Q: What is the target?

A: It is the FKBP-type domain of FKBP13, a chloroplast peptidyl-prolyl cis-trans isomerase from Arabidopsis thaliana.

Q: And the site? The binder is a 126-residue nanobody, and these are the sequences.

Target: GQLIKAHYVGKLENGKVFDSSYNRGKPLTFRIGVGEVIKGWDQGILGSDGIPPMLTGGKRTLRIPPELAYGDRGAGCKGGSCLIPPASVLLFDIEYIGKA

Starting binder: QVQLVESGGGLVQAGGSLRLSCAASGRPSEFYYMGWYRQAPGKQRELVAAIEEDGSTYYGDFVKGRFTISRGNAKNTVYLQMNSLSVEDTAVYYCAADDQPHILLRHPYRYGMDYWGQGTQVTVSS

A: The site spans strands, loops and helical segments, mixing aromatic, aliphatic and charged residues. Numbering runs sequentially along each chain, not by an antibody scheme. All structures and binding effects here are computed, not measured.

Q: What is the net effect on binding of Glu30Ser, in CDR1?

A: A predicted net loss. Neither version has a reliably placed binder, so contacts cannot explain it. The start remains the parent sequence, the best so far, on which the next variant is built.

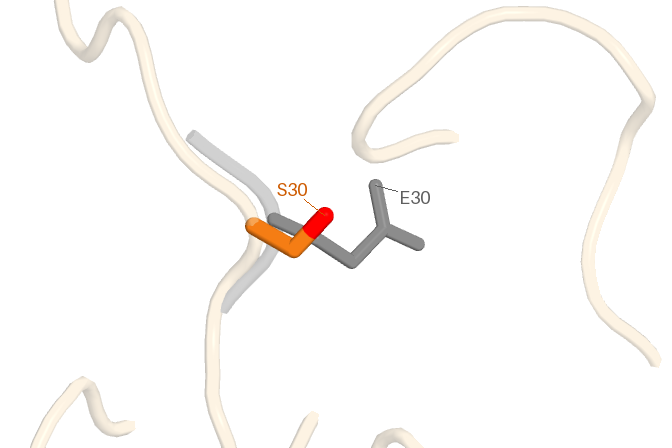
Glu30Ser with the old binder overlaid on the new pose, old side chain gray and new orange; target residues, blue in close-ups, are too distant to appear. In every panel, a dashed line is a polar contact in that particular model; the discussion ignores those that don't recur across predictions.

Q: Quick check on Leu105Arg, in CDR3: gain, loss, or wash?

A: A wash, as modelled. A hydrophobic side chain becomes positive, but the binder's position stays uncertain. The mutation is not kept.

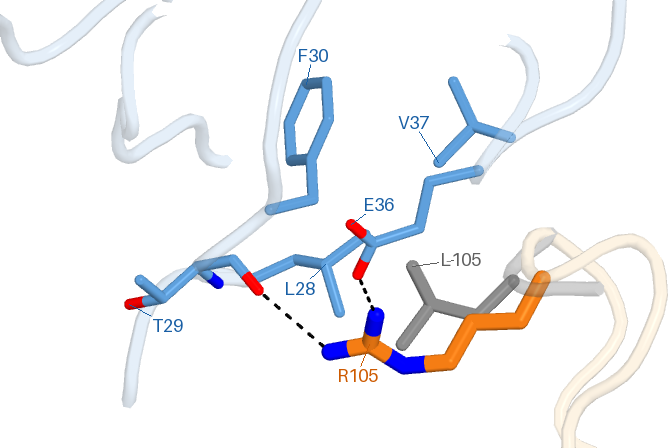
Leu105Arg with target residues Leu28, Thr29, Phe30, Glu36 and Val37.

Q: What would you expect Arg106Val, next door, to do to binding strength?

A: Essentially nothing is predicted to change. Trading the charge for a short, branched side chain leaves the pose unresolved, and the parent sequence stands.

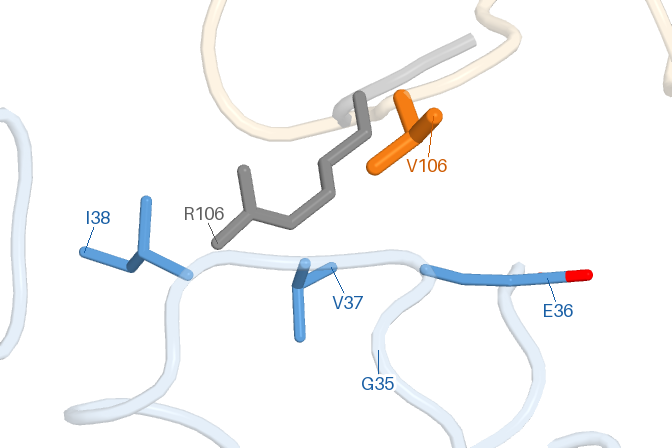
Arg106Val with target residues Gly35, Glu36, Val37 and Ile38.

Q: How does Pro101Glu, also in CDR3, affect recognition of the target?

A: Predicted recognition looks much the same. Neither rigid proline nor flexible, acidic glutamate gives a trustworthy pose, so proline stays.

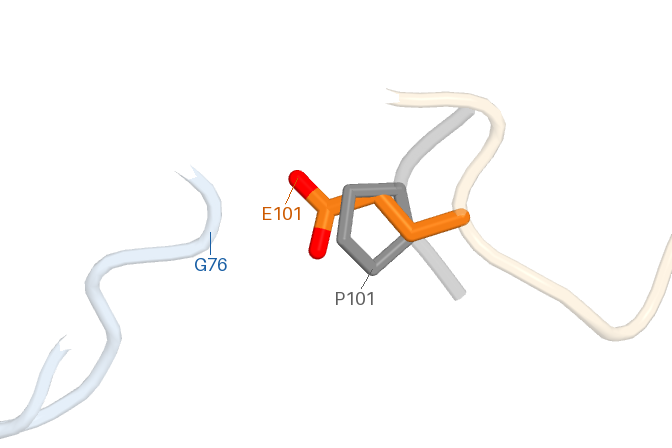
Pro101Glu with target residue Gly76.

Q: What is the net effect of Pro101Arg + His107Gly + Tyr109Ser + Gly112Asp, all in CDR3?

A: A net gain in predicted binding, and a credible pose emerges. The binder's Asp112 forms a salt bridge with target Lys26, and its Arg101 makes a backbone hydrogen bond to target Arg24. Binder Ser109 only grazes target Thr29, while binder Gly107 has no lasting contact. Charge pairing or a reshaped loop may help, but no single mutation can be credited. All four enter the parent sequence.

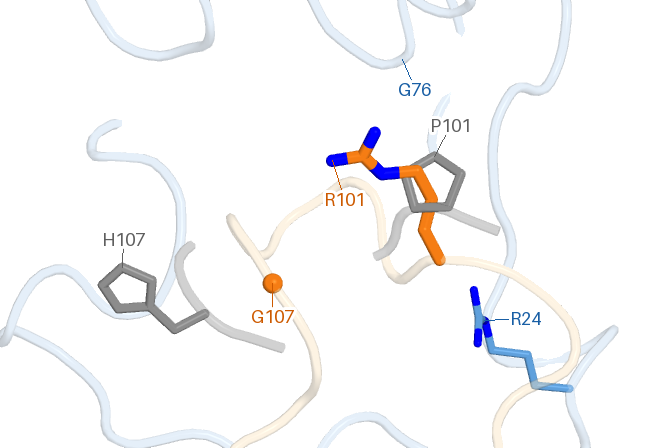
Pro101Arg and His107Gly with target residues Arg24 and Gly76.

Q: Asp112Gln, then: gain, loss, or wash?

A: A predicted loss. Glutamine rests against the target's Lys26 and Thr29 and hydrogen-bonds to its Thr29 and Pro27 backbone, but the salt bridge is gone. Elsewhere, hydrogen bonds to target Arg24 and Tyr70 disappear, although binder Asp54 gains a salt bridge with target Lys78. A negative charge seems to suit position 112, and aspartate stays.

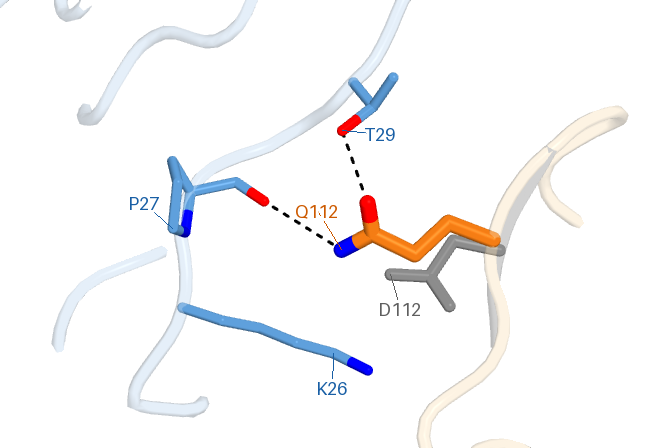
Asp112Gln with target residues Lys26, Pro27 and Thr29.

Q: What should Leu104Met, in mid-CDR3, do to binding strength?

A: It is predicted to strengthen it greatly. Leucine sits in a hydrophobic pocket formed by the target's Tyr8, Ile38, Trp41 and Phe92. Methionine keeps those contacts, adds target Leu28, and hydrogen-bonds backbone to backbone with target Ile38. The backbone bond to target Tyr70 passes from this position to binder Leu105, and binder Arg106 gains a backbone pairing with target Glu36. The unbranched, flexible side chain plausibly lets the whole loop seat better. Met104 is carried forward.

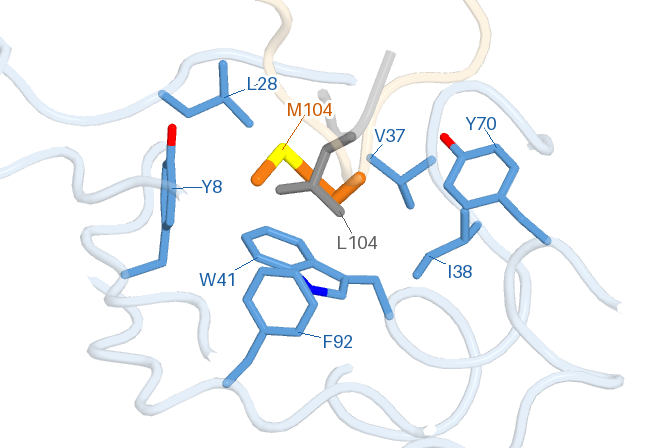
Leu104Met with target residues Tyr8, Leu28, Ile38, Trp41, Tyr70 and Phe92.

Q: What does His102Arg, in the same loop, do to recognition?

A: It probably suffers, though the prediction leaves some doubt. Histidine lies against the target's Arg24 and Leu28 and hydrogen-bonds to the former. Arginine keeps only the packing with target Arg24, bringing two positive charges together, and binder Arg101 loses its backbone bond to that residue. Repulsion is a reasonable explanation. Histidine stays.

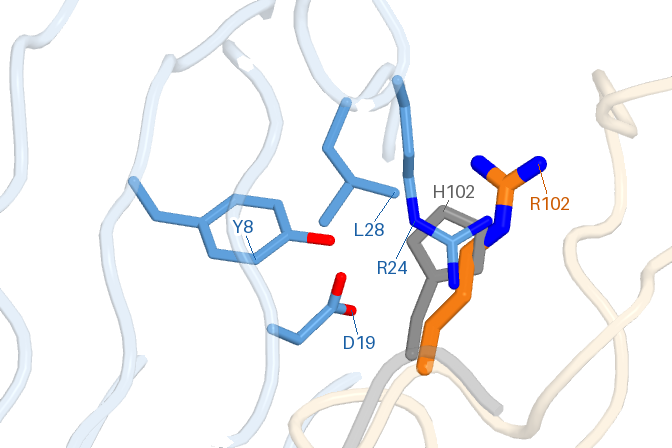
His102Arg with target residues Tyr8, Asp19, Arg24 and Leu28.

Q: What is the net effect of Glu53Tyr + Asp98Glu + Gln100Trp + Arg106Asn, the first in CDR2 and the rest in CDR3?

A: A net loss in computed binding. Tyrosine at 53 trades a salt bridge with target Lys78 for packing, while glutamate at 98 turns a faint contact with target Arg24 into a salt bridge. Tryptophan at 100 still hydrogen-bonds to target Asp19, but replaces a backbone bond to target Arg24 with packing. Asparagine at 106 preserves arginine's hydrogen bonds to the target backbone. The blame cannot be divided, and none is kept.

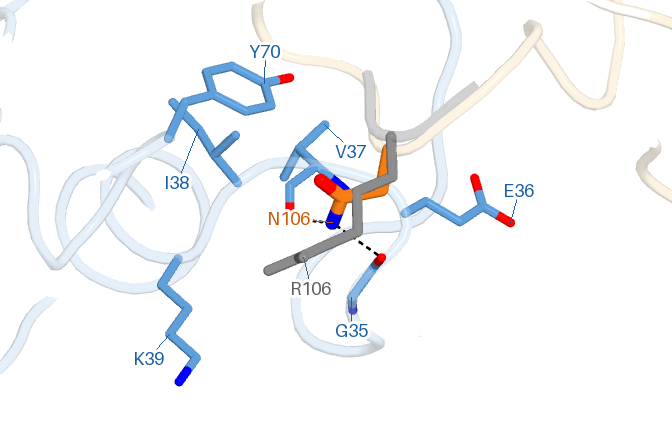
Arg106Asn with target residues Gly35, Glu36, Val37, Ile38, Lys39 and Tyr70.

Q: Quick check on Gln100Glu alone: gain, loss, or wash?

A: A large predicted loss. Glutamine hydrogen-bonds to target Asp19, whereas glutamate, nearly identical in shape, puts a negative charge beside it. Glutamate does form a salt bridge with target Arg24, but binder Asp114 loses its own bridge there. The variant thus appears to add repulsion while merely swapping one ion pair for another. Glutamine stays.

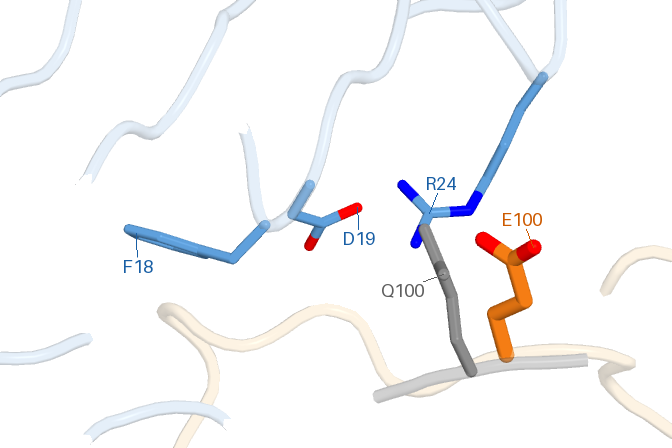
Gln100Glu with target residues Phe18, Asp19 and Arg24.

Q: What would you expect Arg106Gly to do to binding strength?

A: Weaken it sharply, according to the prediction. In the parent sequence, arginine hydrogen-bonds to the backbone of the target's Gly35, Glu36 and Val37. With glycine, the binder can no longer be placed reliably, perhaps because losing the side chain leaves the loop too loose. Valine made no difference here earlier, but there was then no settled pose to disturb. Arginine stays.

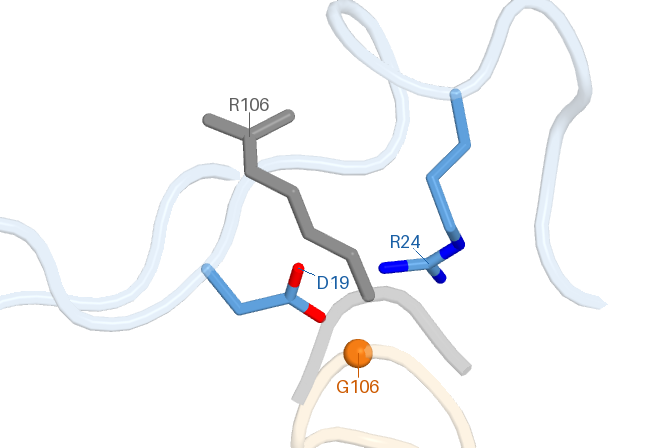
Arg106Gly, the old binder overlaid on the new pose, with target residues Asp19 and Arg24.

Q: How does Ile103Met, in CDR3, affect recognition?

A: Modelled recognition improves. Isoleucine touches the target's Phe18, Tyr70, Leu83 and Ile84. Methionine gives up packing against that tyrosine but keeps the backbone bond to it and the other contacts. It also reaches target Ala75 and Asp19, making a backbone hydrogen bond to the latter. A longer, unbranched chain may follow this surface more closely. Met103 joins the parent sequence.

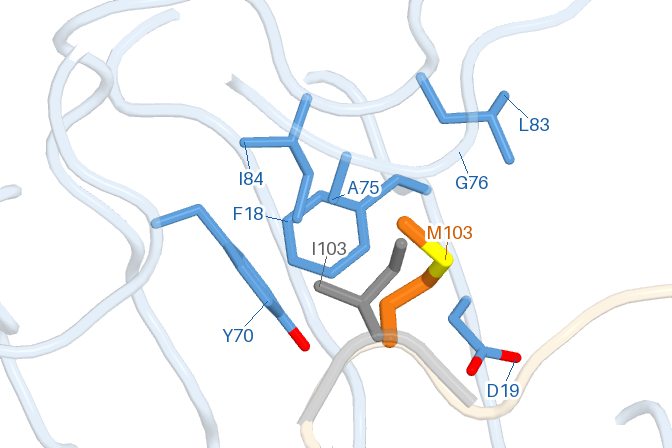
Ile103Met with target residues Phe18, Asp19, Tyr70, Ala75, Leu83 and Ile84.

Q: What is the net effect of His102Arg + Met103Ile + Leu105Tyr + Arg106Asn, all in CDR3?

A: A large net loss in predicted binding. Arginine at 102 sits near the positive target residues Arg24 and Lys26. Isoleucine at 103 moves into the pocket around target Trp41 and Phe92, while binder Met104 loses its contact with target Tyr8 and its backbone bond with target Ile38. Position 105 leaves the target's Leu28 and Tyr70 for its Glu36 to Ile38 stretch, and asparagine at 106 holds nothing steadily. The loop seems to slip out of register, though no one mutation can be blamed. The parent sequence stands.

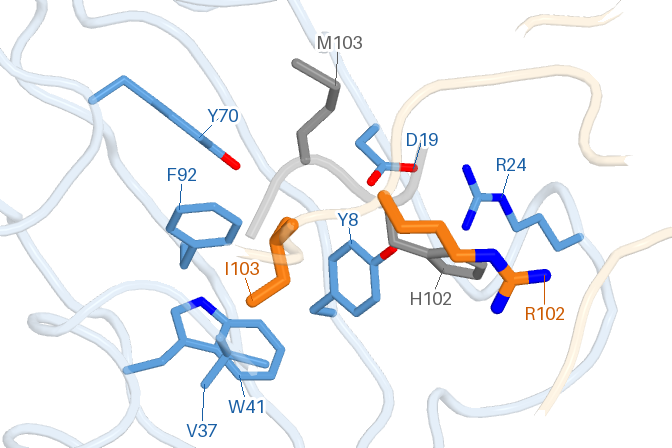
Met103Ile and His102Arg with target residues Tyr8, Asp19, Arg24, Val37, Trp41 and Phe92.

Q: Ser109His, further along CDR3: gain, loss, or wash?

A: A computed loss. Serine only brushes target Thr29, whereas histidine hydrogen-bonds to its backbone and leans on target Leu28. Other contacts appear too, but the binder loses the hydrogen bonds from its Arg101 to target Tyr70 and its Arg106 to target Gly35, plus the packing of its His102 against target Tyr8. The larger ring may displace its neighbours. Serine stays.

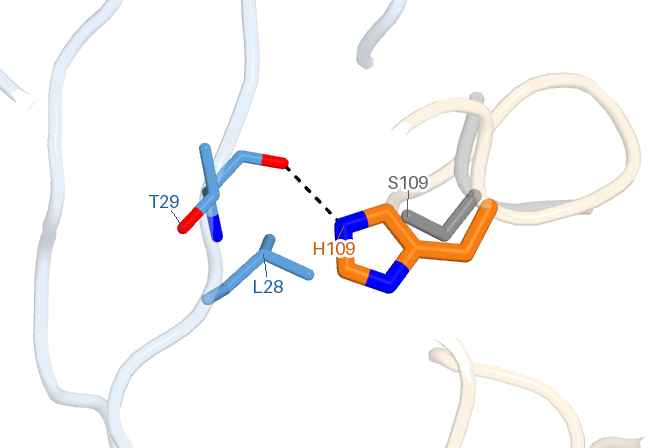
Ser109His with target residues Leu28 and Thr29.

Q: Which design comes out best overall?

A: The one carrying Pro101Arg + Ile103Met + Leu104Met + His107Gly + Tyr109Ser + Gly112Asp. Its predicted binding is far better than the start's, with moderate confidence in the interface.

Its sequence: QVQLVESGGGLVQAGGSLRLSCAASGRPSEFYYMGWYRQAPGKQRELVAAIEEDGSTYYGDFVKGRFTISRGNAKNTVYLQMNSLSVEDTAVYYCAADDQRHMMLRGPSRYDMDYWGQGTQVTVSS

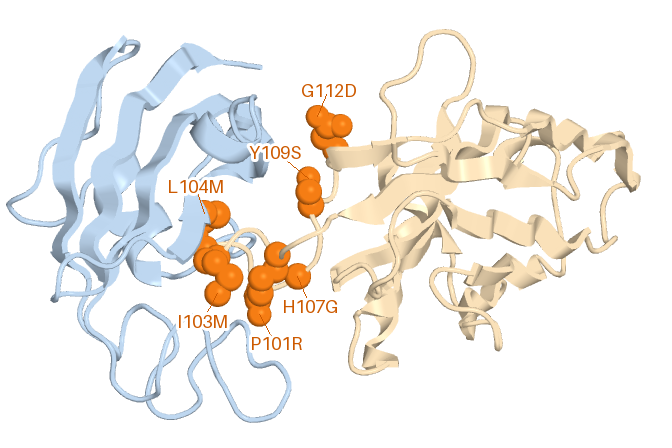
The whole final complex, target pale blue and binder pale orange, with side chains that differ from the start as orange spheres.

Q: So what does this target want from a binder?

A: The predictions favor an interface carried by CDR3, centred on flexible hydrophobic side chains: methionine at 104 in the target's aromatic pocket, and methionine at 103 against its Phe18, Leu83 and Ile84. Around them, they favor histidine at 102, neutral glutamine at 100 and arginine at 106 along the target backbone.

At the rim, the binder's Asp112, Asp114 and Glu53 pair with the target's Lys26, Arg24 and Lys78, respectively. Binder Arg110 and Tyr111 engage target Glu36, though no variant tests them.

The predictions disfavor glutamate at 100, glycine at 106, histidine in place of small serine at 109, neutral glutamine at 112 and, probably, arginine at 102. Extra contacts seem to help little when they cost the loop its existing hold.